A minibinder against the PqqA binding protein

The surface covered by this binder, on the PqqA binding protein of Alphaproteobacteria, centred on an exposed strand. On one side lay a partly hydrophobic patch between helices, and on the other a set of loops rich in arginine. The binder, 87 residues long, laid a short strand along the target's and a helix to either side.

Target sequence: MSRPDAFRPARSGPPDLDESSVPSFPRGVRLRHDEARNQWVVLAPERAFVPDEIALEILRLVDGEATLAGIIDTLAARYAAPREEIAADVLGMVDDLAGKGALRG

Starting binder: QNLLEKFGGEYNYEVIIKPEDLGYENVEELPEPLFEVYQKIMDNLANIYLDRALLPGSKEAKKRIKKYQARVKKYKAELEALKKELQ

Computed backbone of the complex, before any changes:
Amino acid sequence: MSRPDAFRPARSGPPDLDESSVPSFPRGVRLRHDEARNQWVVLAPERAFVPDEIALEILRLVDGEATLAGIIDTLAARYAAPREEIAADVLGMVDDLAGKGALRG
Amino acid sequence: QNLLEKFGGEYNYEVIIKPEDLGYENVEELPEPLFEVYQKIMDNLANIYLDRALLPGSKEAKKRIKKYQARVKKYKAELEALKKELQ
């Protein structure tokens, strides 16, 4: 019996991302406020993780309709921060989460 | 800023049931009835893992874990019955 690898999906490798990409949560993956532990969690079929404050801000903007460009623009305006810094953070986060099977896009 | 260093924690838990055990290549291919029960199992396992990882020693967490374990047992039986019906 082969061990399922929620960290490395069967098609393996993170997708190539650019700002025109539209991220979404795969089937069975969702962001949930965990009342029992009073924190936000990302639940996936084979893993769970607790996003920090910045990751949570990014994840709250993932709706399967907004592009990464739109998400980056929203966060850059919200934090009054250089867009290129926000873009690097968002693209890196989404790429990591995609490699873990927590996002697709 | 490196967002990966700011994740509050990533917790993998050992998967006791996977799509291949049900005859499917991956989660995306699970028929809806199997997927719904599969997800309930995984959610309860995640809750057990999170209580153990985040609240070790908590009396309230130990009580919740017992409830989650009972649900896992119940849903595993339900899943096996559905698996047989769908063969």

All structures and outcomes were computed, with each mutation judged from a predicted complex and nothing measured. Each candidate was made from, and compared with, the best design so far, called the parent. All mutations were in the binder.

The first candidate carried K18S, at a loop lysine that only grazed target E46. The modelled interaction was essentially unchanged, and the parent was kept. Serine made no lasting contact, which suggested that the lysine's brush with the acid had been worth little.

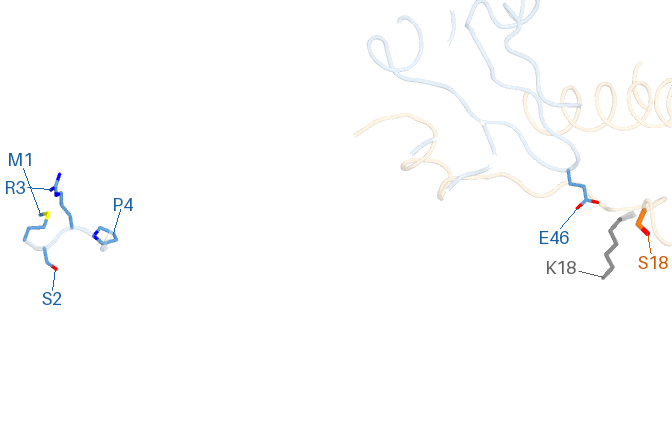
K18S near target E46, with the old side chain in gray, the new one in orange and target residues in blue. The close-ups each come from a single predicted structure, whose polar contacts are dashed; the description keeps to bonds found in a majority of the models.

The next candidate combined L4R and D51P. Binder L4, in the first helix, had rested against target D96, while binder D51, in the second, formed a salt bridge with target R37. The pair weakened the modelled interaction and was dropped. The arginine scarcely reached target D52, the proline only brushed R37, and binder N47 lost its hydrogen bond to R37. Proline removed a complementary charge and may have strained the helix, though either mutation could have been responsible.

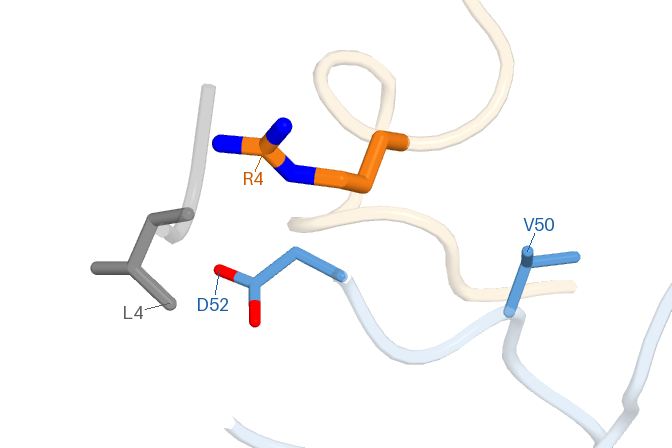
L4R near target V50 and D52, with the old binder laid onto the new pose.

F7Y and V15M came together. The phenylalanine had lain against target F49, P51 and L97, and the valine against target E46. The modelled interaction grew stronger, and this candidate became the parent. The tyrosine met target M93 and made a backbone hydrogen bond with target D52, while the methionine stayed on E46. The new bond may have extended the neighbouring strand pairing, but the two mutations were not separated.

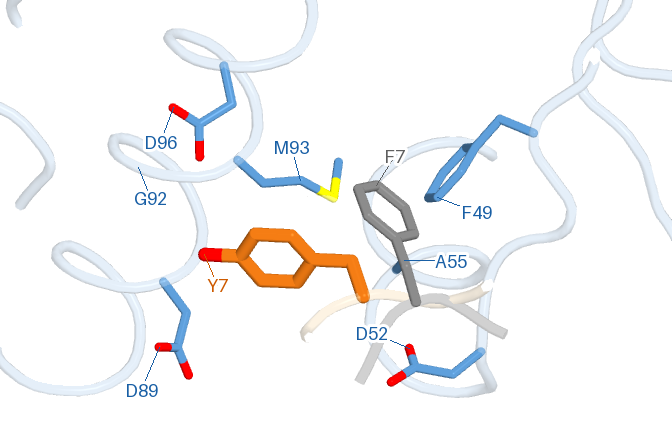
F7Y among target F49, D52, M93 and D96.

Y13F was then paired with K18H. Binder Y13 had leaned on target E46 and R47 and hydrogen-bonded to the backbone of A44, E46 and R47, whereas binder K18 had no consistent partner. A stronger modelled interaction carried both mutations forward. Phenylalanine kept the packing and the backbone bond to E46, and histidine added a hydrogen bond to that same glutamate. The tyrosine hydroxyl appeared dispensable, although the gain could not be assigned to either change alone.

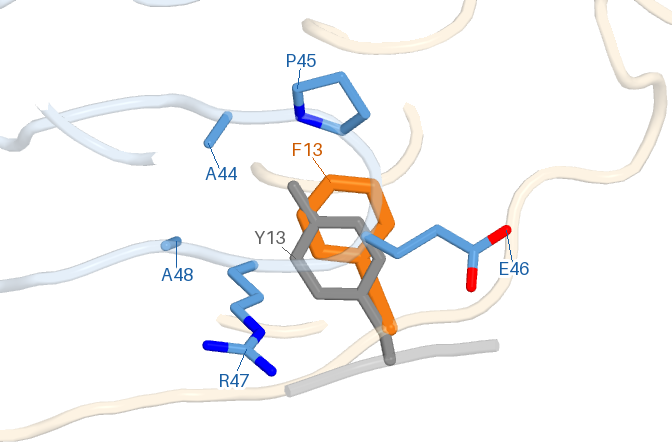
Y13F beside the target segment from A44 to A48.

Another candidate joined L4W to D51A. By now binder L4 sat against target F49, L97 and K100, and binder D51 still paired with target R37. The modelled interaction became far weaker, and the parent stood. No reliable pose emerged, so there were no new contacts to read. An oversized indole, the loss of the salt bridge, or both might have been the cause.

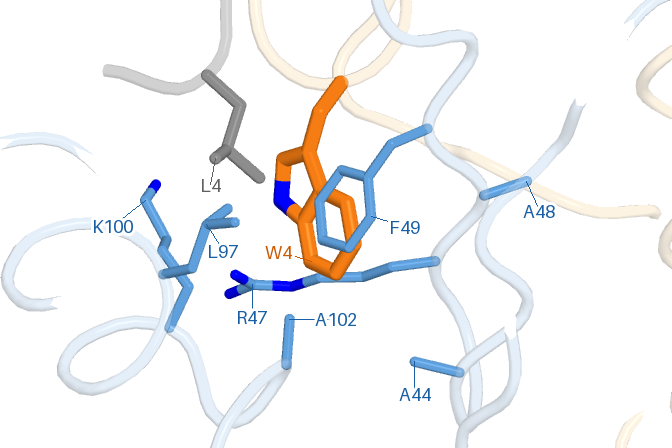
L4W laid onto the parent's pose, near target F49, L97 and K100.

G9V and R64W altered the strand and the third helix. The glycine had shared a backbone hydrogen bond with target V50, and the arginine had touched target A36, close to the like charge of R37. Together they left the modelled interaction much weaker and were discarded. Valine kept the backbone bond and tryptophan covered target E35 and A36, but hydrogen bonds from binder H18 to target E46 and from binder E28 to the backbone of target R27 disappeared. Added bulk at either site may have shifted the binder.

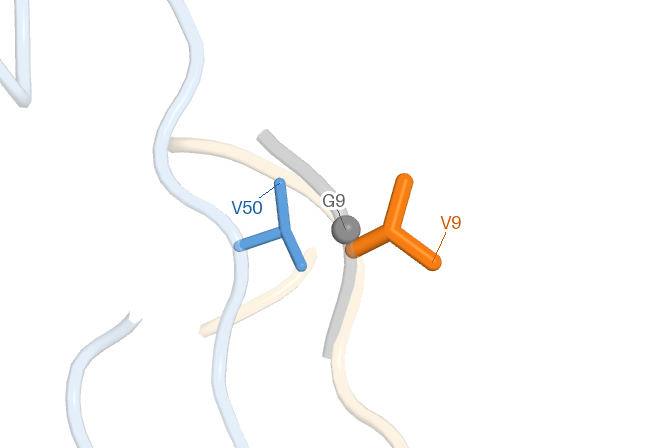
G9V opposite target V50.

F35E replaced a ring in the second helix that lay over target R27 and G28. The modelled interaction weakened sharply, so phenylalanine stayed. The candidate could not be placed on the target with confidence. Despite the nearby arginine, this site probably needed a broad nonpolar face more than an opposite charge.

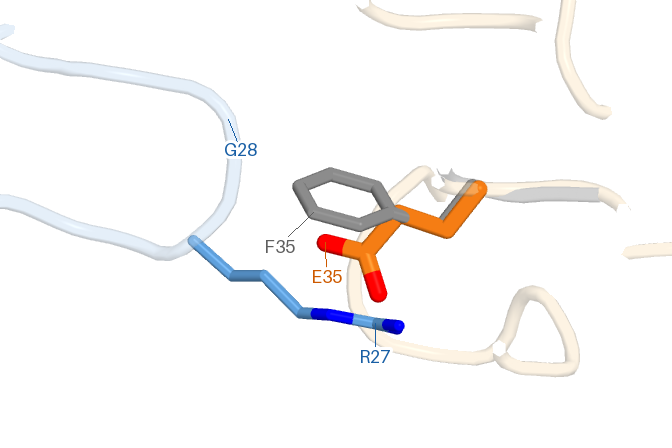
F35E laid onto the parent's pose, beside target R27 and G28.

L4I exchanged the leucine on target F49, L97 and K100 for its isomer. The modelled interaction was weaker, and leucine was retained. Isoleucine made only glancing contact with F49. Because it branches nearer the backbone, it probably filled the patch less well, a sensitivity to shape consistent with the earlier arginine and tryptophan candidates.

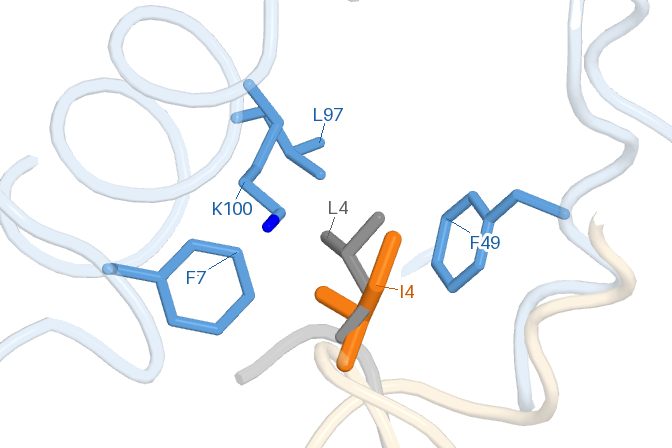
L4I with target F49, L97 and K100.

E10K reversed the charge of a strand residue that formed a salt bridge with target R47. This greatly weakened the modelled interaction and was not kept. The lysine found no stable partner, and binder Y11 lost both its backbone bond to target A48 and its contact with target V50. Repulsion from R47 plausibly loosened the strand pairing.

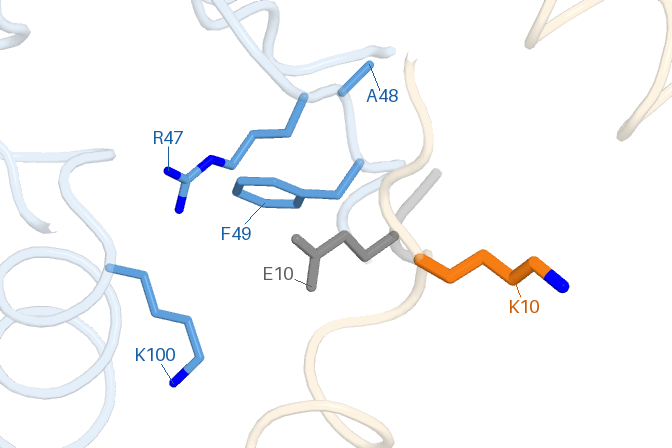
E10K near target R47, A48 and F49.

Y68T changed a third-helix tyrosine that only skirted target A36 and R37. The modelled interaction came out far weaker, leaving the parent in place. Threonine had no persistent contact with the target, but so small a loss did not explain the result. The ring may have supported the binder's own fold.

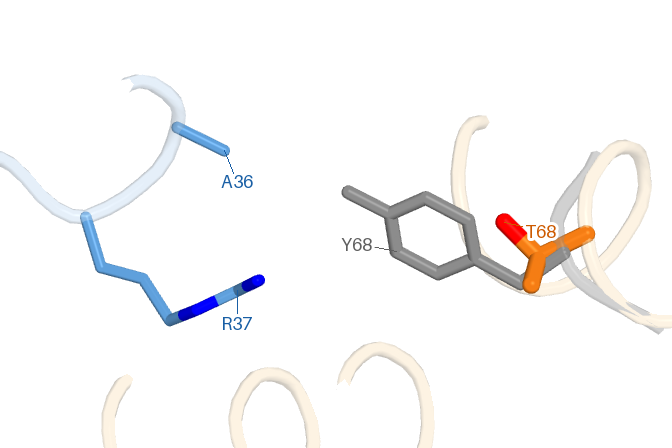
Y68T near target A36 and R37.

Y7L was tried with L55Q. Binder Y7 had contacted target M93 and D96, with a hydrogen bond to D96 and a backbone bond to D52, while binder L55 lightly touched target R37. With these mutations the modelled interaction weakened, and neither was adopted. The new leucine met target A55 and M93 without either hydrogen bond, and the glutamine settled against R37. Binder L4 also came away from its patch, hinting that the tyrosine had helped to position the first helix.

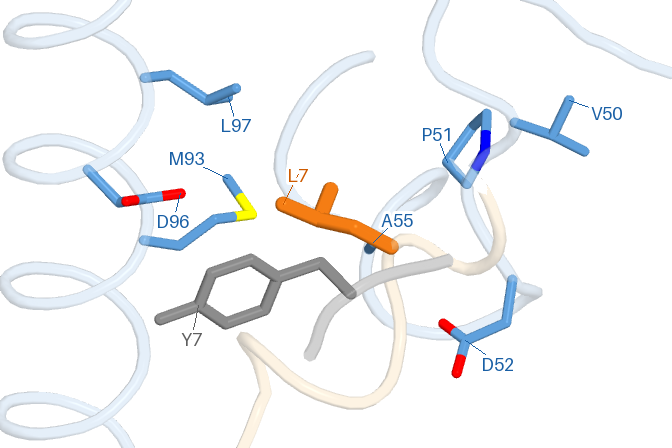
Y7L among target D52, A55, M93 and D96.

E14L and Q39M replaced two polar residues, a loop glutamate at the fringe of target E46 and a helical glutamine lying on target R30. The result was a much weaker modelled interaction, and the parent remained. Leucine held no regular contact, methionine moved to target G28, and distant binder L4 lost its three partners. Either mutation may have disturbed how the whole binder was seated.

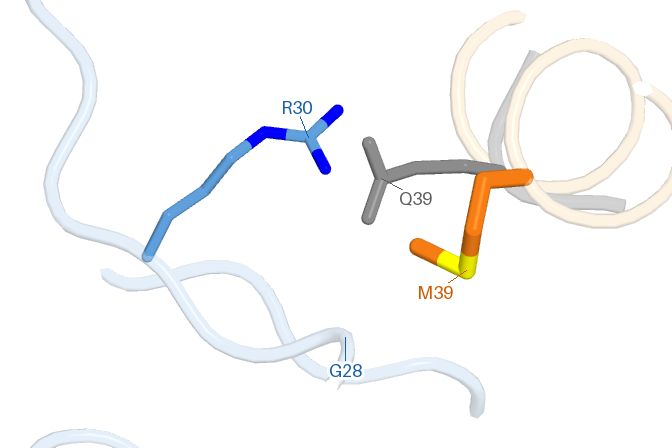
Q39M near target G28 and R30.

M42S shortened a second-helix residue that had pressed against target A44 and P45. The modelled interaction strengthened, making this the new parent. Serine hydrogen-bonded to the backbone of target A44 and E46, and binder Y38 replaced binder H18 as a hydrogen-bond partner of E46. The exposed backbone of this turn apparently suited a small polar group better than a long nonpolar one.

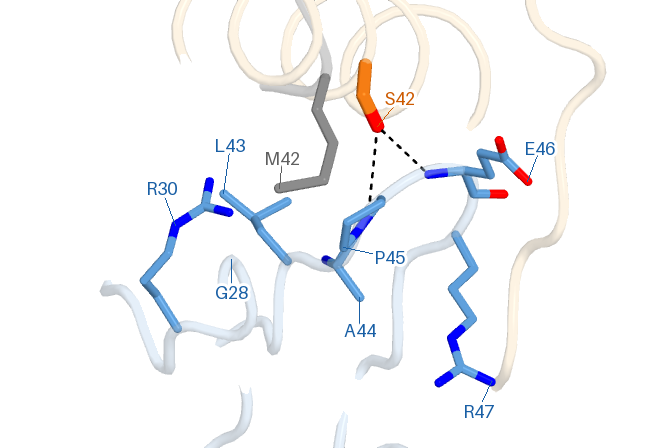
M42S beside target A44, P45 and E46.

S42A removed the hydroxyl from the serine bonded to target A44 and E46. The modelled interaction was far weaker, and serine was kept. Alanine hardly reached target P45, and the bond from binder Y38 to E46 vanished too. Since alanine is also small, serine's advantage most likely came from hydrogen bonding and not from size alone.

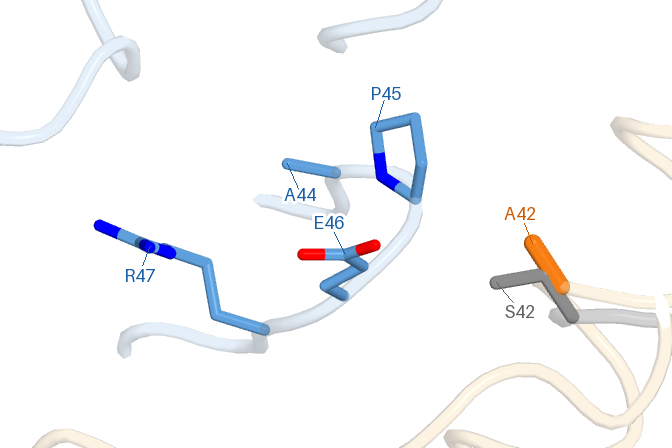
S42A beside target A44, P45 and E46.

Q39Y put a ring in place of the glutamine on target R30. It made the modelled interaction much weaker and was set aside. Tyrosine touched target G28 and R30 and hydrogen-bonded to the backbone of target L43, but binder D43 switched its salt bridge from target R30 to R32. The extra contacts seemed to come at the expense of the surrounding polar network. As with methionine earlier, reaching G28 brought no evident benefit.

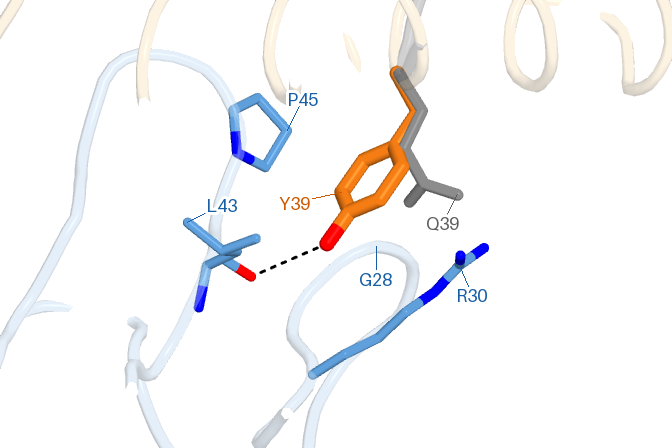
Q39Y with target G28, R30 and L43.

Y7A was combined with E28Y. Binder Y7 had lain against target F49, M93 and D96, with hydrogen bonds to D52 and D96, and binder E28 had bonded through its backbone to target R27. The modelled interaction became weaker, and the parent was retained. Alanine only skimmed target V50, P51, D52 and A55, and binder K6 lost its salt bridge with D96. The new tyrosine kept the R27 bond and reached target P45. Losing the ring at position 7 was the likelier cause, though it was not tested alone.

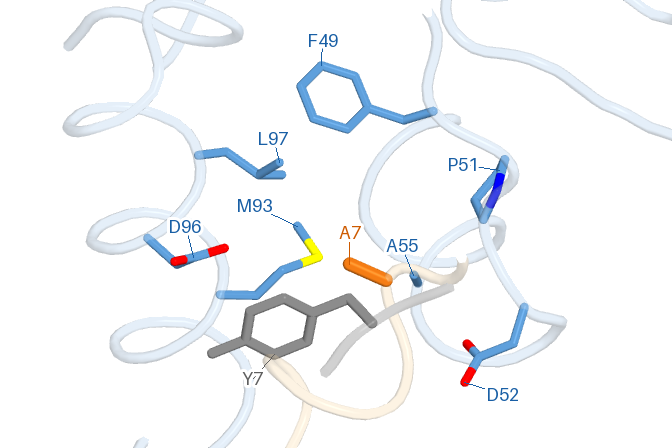
Y7A among target F49, D52, M93 and D96.

The best design was therefore the M42S candidate, which also carried F7Y, Y13F, V15M and K18H. Its interface was predicted with confidence, and its modelled interaction was far stronger than that of the starting binder.

Final binder: QNLLEKYGGEYNFEMIIHPEDLGYENVEELPEPLFEVYQKISDNLANIYLDRALLPGSKEAKKRIKKYQARVKKYKAELEALKKELQ

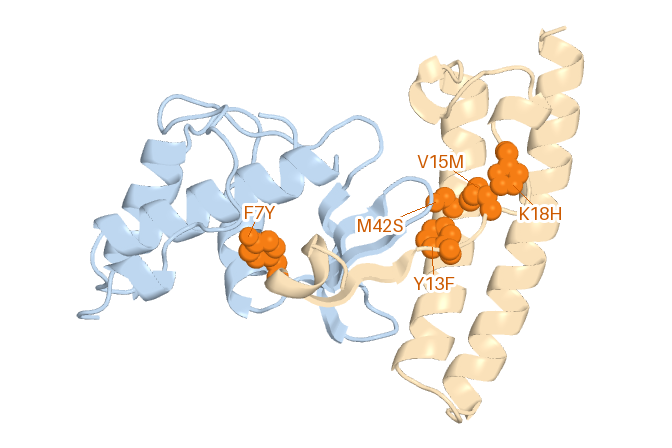
The final complex, with the target in pale blue, the binder in pale orange and side chains that differ from the start as orange spheres.

Against this target, the predictions favored backbone pairing from binder G9, Y11 and F13 to target V50, A48 and E46, with an acid retained at binder position 10. On the helical patch they favored leucine at position 4, against target F49, L97 and K100. They also appeared to favor tyrosine at 7, offering a ring to target M93 and a hydrogen bond to D96, though that evidence came only from paired mutations. The second helix did best with phenylalanine at 35 over target R27 and G28, glutamine at 39 on target R30, and serine at 42 bonding to the target's backbone. Around these, binder E32, D43 and D51 matched target R27, R30 and R37.

The predictions argued against a positive charge at binder position 10, an acid at 35, a differently shaped side chain at 4, a bulky ring at 39 and loss of the hydroxyl at 42. They also counselled against treating a residue such as binder Y68 as expendable merely because it had little contact with the target.